A minibinder for the Collembola replication protein A 14 kDa subunit

The target is the 14 kDa subunit of replication protein A from Collembola.

Target sequence: MSTEGVARQRVNGALMNQYHGKPICVLGYILKADGGTSFQVKSSDGAQINVRLKQPISEPLSGLVEVYGIGQGKNLVLADGYTTFAEEVSAKFDIVTYNEYVKLINTTDEDNPWKLRT

Starting minibinder: MKLRIILEDGEELVKEVDIEEVETAEKLAEVAVELLEEYLEENGLDDYDAILIFIYSASTYDPSEGEYPAMADVYFPGKNEPYTIRMLIKLE

A model of the two together, with the target as the first chain:
Amino acid sequence: MSTEGVARQRVNGALMNQYHGKPICVLGYILKADGGTSFQVKSSDGAQINVRLKQPISEPLSGLVEVYGIGQGKNLVLADGYTTFAEEVSAKFDIVTYNEYVKLINTTDEDNPWKLRT
Amino acid sequence: MKLRIILEDGEELVKEVDIEEVETAEKLAEVAVELLEEYLEENGLDDYDAILIFIYSASTYDPSEGEYPAMADVYFPGKNEPYTIRMLIKLE
């Protein structure tokens, strides 16, 4: 095992602006997909996020999606990829708890209850 | 019973557990962290600051279902972004 994968911070809509120009991961539900190079996602805090891909979408998108890319301002991701989830996983996914997890991991060290082992 | 973690790279981590050790999603996550700590340390990656696990179906967790998609975010010193490991946790 190695750590050579790309590190990406999980964000919700409220955190997008802090991560302008940085690699991020946004998880949410497909709101609209036009079959071209863009779609819209309702992030874990309910924000509408526009996603722009460099390549056309090759399959219908619905349900839960995890988007990887560079954040652009408050509501756009210049995406280099995404992961879809099986319908049964999407149906059981605890988006409310996920949003709390996103908020927690973006808390400063002083406020982070997930203090590292020492 | 066995708790088995199947990592994206095909590695499998296994531990014998009692039903009490996995009766809640929080307890399942604690066992999973223990296994991941051992795995990372065995692979020379023992300089992590934290491992955080999210069980995708935590709010409806039922030990009888036996399969739990999950992810672990591993934080290393000096980095604000985690390294994410995806996995399937199985109880058998």

All structures and binding outcomes here are predictions from a computer model, not laboratory measurements.

Step 1. From what the model says, Y56->A/S59->G/R86->D likely diminishes binding relative to the starting design. Binder Y56, in a loop, rests against target F85 and F93 and makes a backbone hydrogen bond with target D94, which binder S59 also hydrogen bonds. On the binder's fifth strand, R86 forms a salt bridge with target E66 and a hydrogen bond with Y68. The changes remove an aromatic ring and a hydroxyl and reverse a charge beside a glutamate. The model cannot place the variant reliably, and any of the three could be responsible. The starting design is kept.

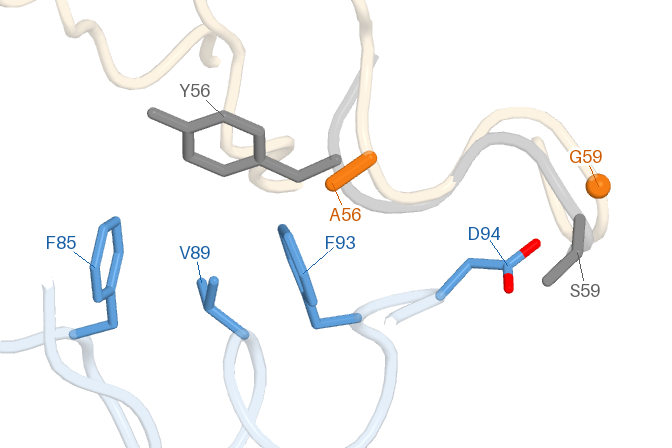
Y56->A and S59->G near target F85, V89, F93 and D94, with old side chains in gray, new ones in orange and target residues in blue. Only one of the repeated predictions is pictured each time, with dashes for its possible hydrogen bonds; the discussion ignores those that don't recur across predictions.

Step 2. For Y56->A alone, the model expects binding to fall. Again it finds no dependable arrangement of the two proteins. Alanine can still make a backbone hydrogen bond, so the loss probably comes from removing the ring that covers target F85 and F93. The starting design remains the best so far.

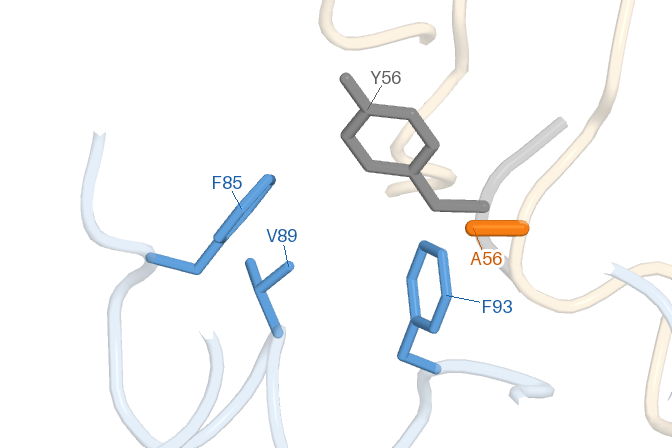
Y56->A beside target F85, V89 and F93.

Step 3. With D49->E, the binder is predicted to bind the target about as before. D49, on the binder's third strand, has no consistent partner, and the longer glutamate only grazes target R117. The charges are complementary, but so marginal a contact appears to add little. The change is not kept.

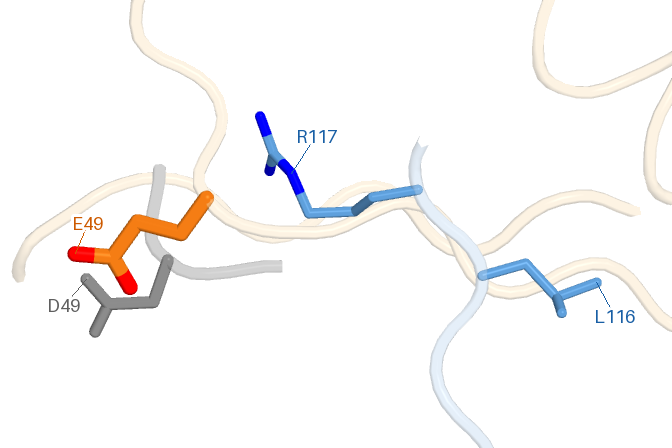
D49->E near target L116 and R117.

Step 4. From what the model says, A50->T/D73->T/R86->K likely enhances binding greatly. On the binder's third strand, A50 brushes target W114, whereas T50 lies against target T118. On the fourth strand, D73 forms a salt bridge with target R10 and a hydrogen bond with Y101. T73 gives up the salt bridge, but hydrogen bonds to Y101 through both side chain and backbone and touches target I105. Binder K86 keeps the salt bridge to target E66, although it loses the bond to Y68 and sits near the like charge of R10.

Elsewhere, binder Y75 gains a hydrogen bond to the backbone of target I105, while binder L52 and E81 lose some packing. Threonine, with both a hydroxyl and a methyl group, plausibly suits the partly polar, partly hydrophobic surface at target Y101 and I105, but the gain belongs to the three changes as a set. All are carried forward in the new best design so far.

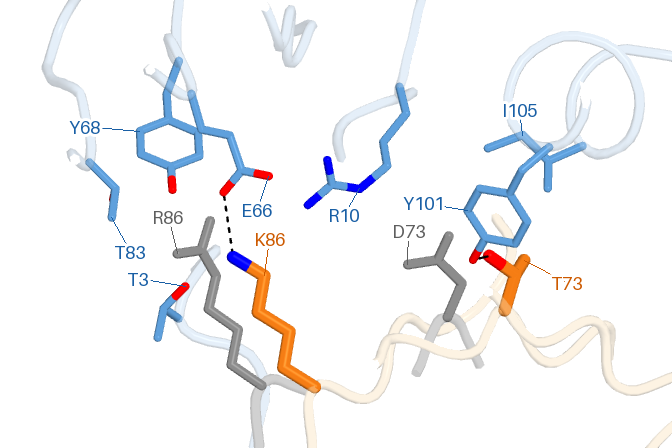
R86->K and D73->T with target T3, R10, E66, Y68, T83, Y101 and I105.

Step 5. For E81->A, the model expects binding to rise. On the binder's fifth strand, E81 touches target A7, and the alanine touches both A7 and R8. Farther away, binder L52 gains a backbone hydrogen bond to target Y101, binder Y56 reaches target V89, and binder S57 meets target K92. The glutamate has no salt bridge to lose, and a small neutral residue may let the binder settle closer. The change joins the best design so far.

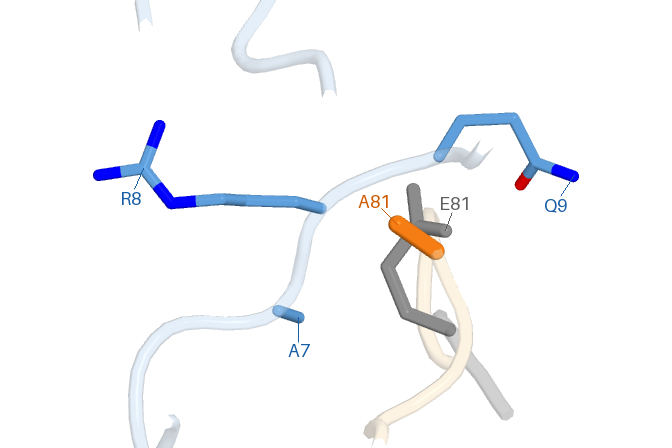
E81->A against target A7, R8 and Q9.

Step 6. With E26->A/A58->N/E65->F, the binder is predicted to bind the target much less readily. Binder E26, in the second helix, has no regular contact with the target. Among the binder's loop residues, A58 just reaches target D94 and E65 forms a salt bridge with target K92. Phenylalanine cannot replace that charge pair, and asparagine may crowd the loop. These remain possibilities, since the changes come together and the modelled complex is too uncertain to inspect. None is kept.

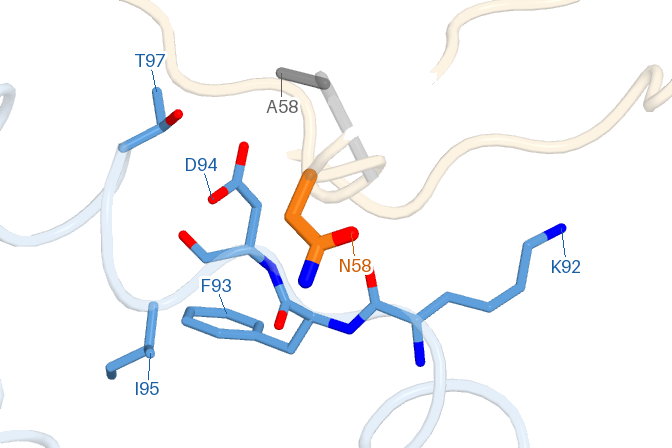
A58->N, with the variant laid onto the earlier design's pose, near target K92, F93, D94, I95 and T97.

Step 7. From what the model says, F76->S likely diminishes binding. Neither side chain has a lasting contact with the target from this position on the binder's fourth strand, so local contacts do not explain the result. The losses appear elsewhere: binder S57 and E65 part from target K92, and binder T73 from target I105. The ring may help support the binder's own structure. F76 stays.

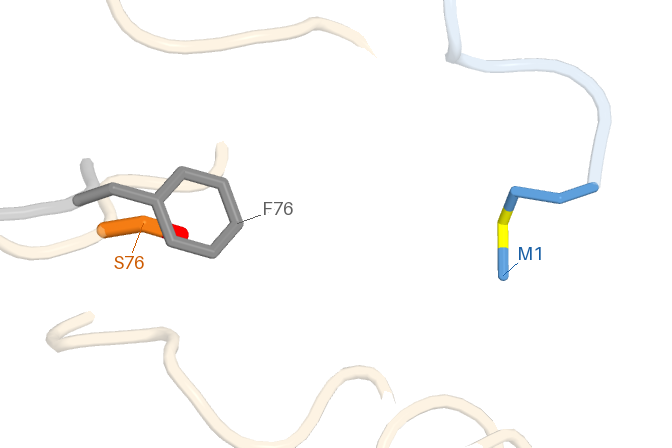
F76->S near target M1.

Step 8. For T84->K, the model expects binding to fall sharply. T84, on the binder's fifth strand, hydrogen bonds to target R10. Lysine replaces this short, neutral partner with a long, positive one, and no reliable complex emerges. Repulsion from the arginine, perhaps with crowding, is a likely cause. The change is discarded.

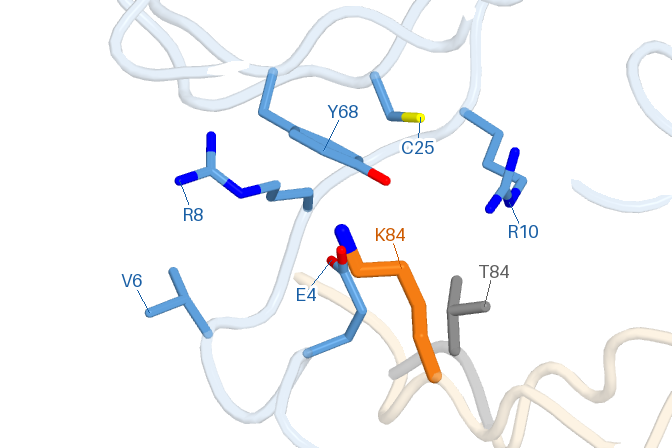
T84->K, with the variant laid onto the earlier design's pose, among target E4, V6, R8, R10, C25 and Y68.

Step 9. With T50->G/I51->K/M71->F, the binder is predicted to bind the target far less readily. On the binder's third strand, T50 now only skims target K115, and I51 has no stable target contact. On the fourth, M71 nestles against target R10, Y98 and Y101. Glycine and lysine could unsettle the strand, and a rigid ring may not fit where flexible methionine does. The model finds no convincing placement, and the three effects cannot be separated. The best design so far is unchanged.

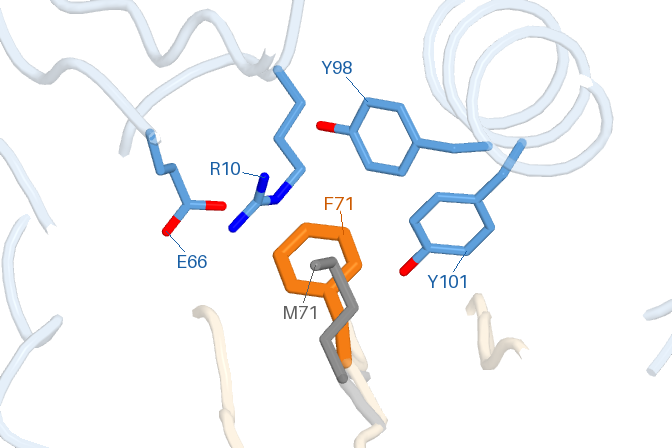
M71->F, with the variant laid onto the earlier design's pose, beside target R10, E66, Y98 and Y101.

Step 10. From what the model says, Y75->M likely has little or no effect on binding. Y75, on the binder's fourth strand, leans on target I105 and hydrogen bonds to its backbone. Methionine keeps the packing but not the bond. Binder L52 also loses its backbone bond to target Y101, while binder K86 no longer sits close to target R10. The tyrosine hydroxyl therefore seems dispensable, but with no gain, Y75 is retained.

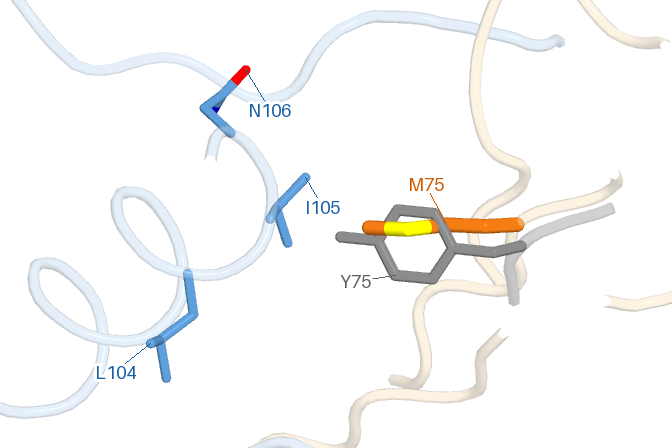
Y75->M next to target L104, I105 and N106.

Step 11. For M71->K, the model expects binding to fall steeply. Lysine is long and flexible like methionine, but it brings a positive charge to a site lined by target Y98, Y101 and the already positive R10. The variant cannot be positioned with confidence. The site probably needs an uncharged side chain, and step 9 hints, without establishing it, that shape matters too. M71 stays.

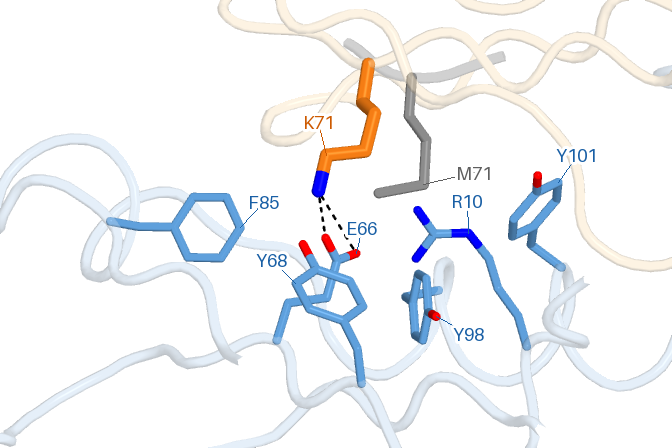
M71->K with target R10, E66, Y68, F85, Y98 and Y101.

Step 12. With Y39->T/F54->Y/F76->V, the binder is predicted to bind the target much less readily. In the binder's second helix, T39 packs against target M1, which Y39 only grazes. V76 brushes target W114, where F76 has no consistent contact. F54, on the binder's third strand, sits among target F93, T97, Y98 and Y101, and tyrosine keeps these neighbours while adding hydrogen bonds to the backbone of D94 and Y98.

Binder L7 and E11 also pick up target M1, but binder M71 loses its packing on target Y101, and binder T73 loses I105. The new contacts may come at the expense of the fit along the target helix, though no single change can be blamed from this step. None is carried forward.

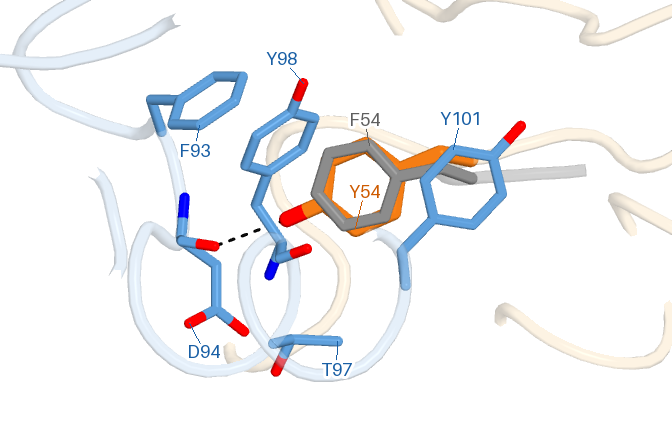
F54->Y among target F93, D94, T97, Y98 and Y101.

Step 13. From what the model says, Y56->I likely diminishes binding greatly. Binder Y56 now covers target F85, V89 and F93 while making its backbone bond to D94. Isoleucine is hydrophobic, but it is shorter and branched, and it yields no trustworthy complex. Together with the alanine of step 2, this suggests that the patch needs the reach and flat face of a ring. Y56 is kept.

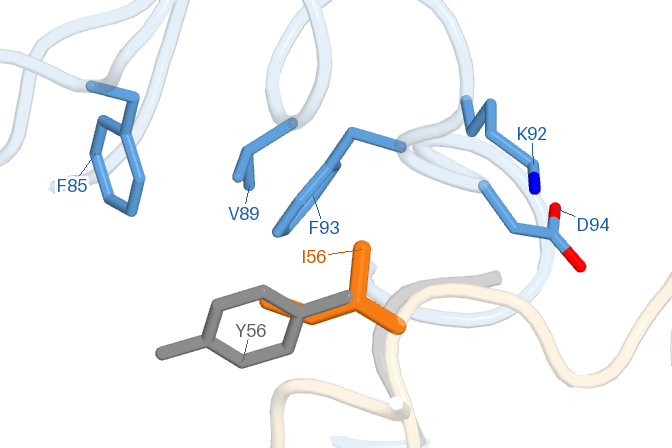
Y56->I, with the variant laid onto the earlier design's pose, near target F85, V89, K92, F93 and D94.

Step 14. For P82->D, the model expects binding to rise. On the binder's fifth strand, proline simply rests against target Q9, whereas aspartate hydrogen bonds to it. Binder Y39 and F76 engage target M1, and binder L52 trades its backbone bond to target Y101 for packing. The hydrogen bond from binder Y75 to target I105 is lost, as is the contact of binder A81 with target A7. A polar partner probably suits the glutamine better, and removing proline may also relax the strand. This variant becomes the best design so far.

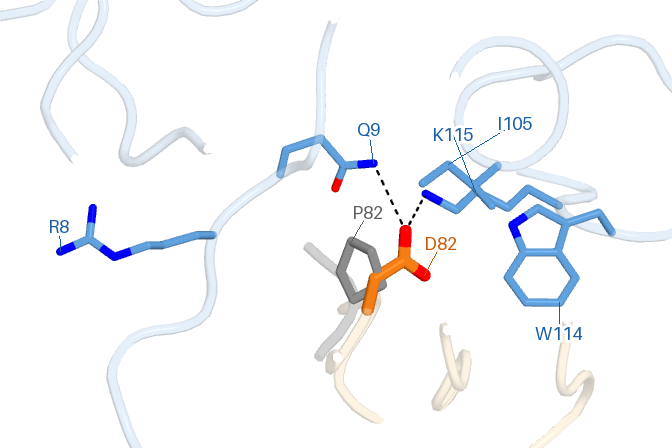
P82->D with target R8, Q9, I105, W114 and K115.

Step 15. With F54->Y alone, the binder is predicted to bind the target far less readily. The tyrosine still contacts target F93, T97, Y98 and Y101, and it exchanges packing on D94 for a hydrogen bond to that residue's backbone. Binder S57 loses touch with target K92. The pocket probably has too little room for a hydroxyl, or the new bond does not repay the cost of burying it. This change may also account for much of the loss in step 12. F54 stays.

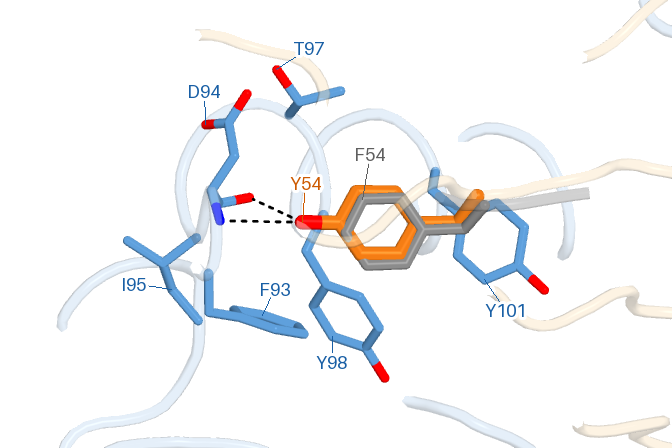
F54->Y surrounded by target F93, D94, I95, T97, Y98 and Y101.

Step 16. From what the model says, T60->K/F76->M/N80->W likely leaves binding about the same. In a binder loop, the light touch of T60 on target K92 becomes an equally light touch of K60 on A91. M76 lacks the contact F76 makes with target M1. On the fifth strand, N80 scarcely reaches target R117, while W80 spreads across target A7, Q9, Y19, K22 and P23. Binder A81 and D82 gain contacts with the target's A7 to Q9 segment, but binder Y39 loses its hydrogen bond to target M1. Gains and losses may cancel, or the added surface may be worth little. The changes are not kept.

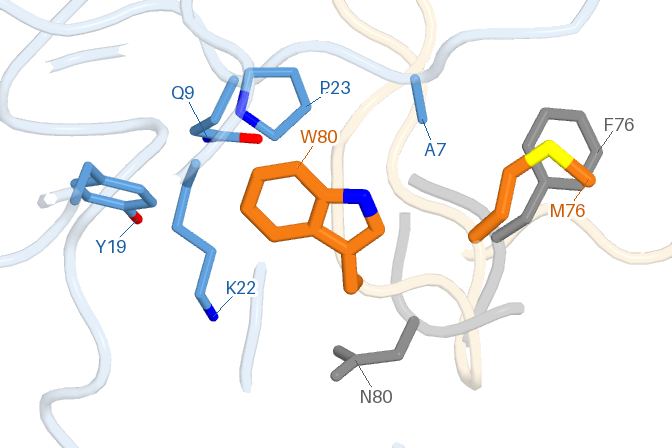
N80->W and F76->M, with the old binder laid onto the new pose, and target A7, Q9, Y19, K22 and P23.

The best design overall is that of step 14, which carries A50->T/D73->T/E81->A/P82->D/R86->K. It is predicted to bind far better than the starting design, and its interface is modelled with confidence.

Final minibinder: MKLRIILEDGEELVKEVDIEEVETAEKLAEVAVELLEEYLEENGLDDYDTILIFIYSASTYDPSEGEYPAMATVYFPGKNADYTIKMLIKLE

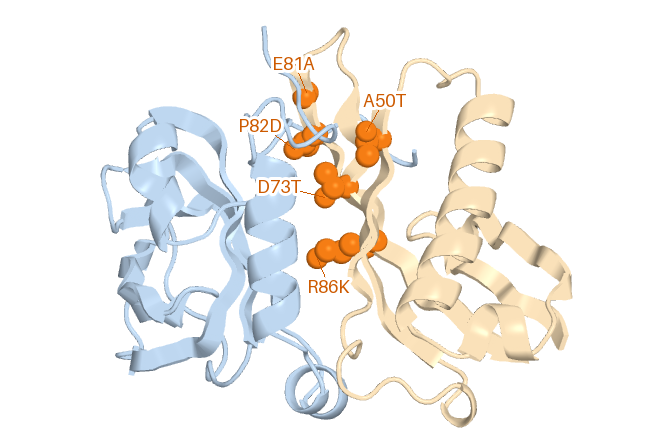
The whole final complex, with the target in pale blue, the binder in pale orange and the side chains that differ from the start as orange spheres.

The predictions favor a binder that fits closely against the target's aromatic surface at F85, F93, Y98 and Y101. Three binder positions carry this fit: phenylalanine at 54, an aromatic ring such as tyrosine at 56, and an uncharged, flexible methionine at 71. Binder L52 and T73 extend it toward target L104, I105 and W114, although threonine at 73 is supported only in combination with T50 and K86.

Around this core, the predictions favor a small residue at binder position 81, aspartate at 82 facing target Q9, and threonine over lysine at 84 near target R10. The best design also keeps salt bridges from binder E65 to target K92 and from binder K86 to target E66, though neither is tested alone. Binder positions 49 and 75 tolerate the substitutions tried, while 76 does better with phenylalanine than with serine.

The changes to avoid, by these predictions, are a hydroxyl on the ring at 54, a smaller aliphatic residue at 56, and a positive charge at 71 or 84. An added hydrogen bond or a broader contact does not by itself improve predicted binding.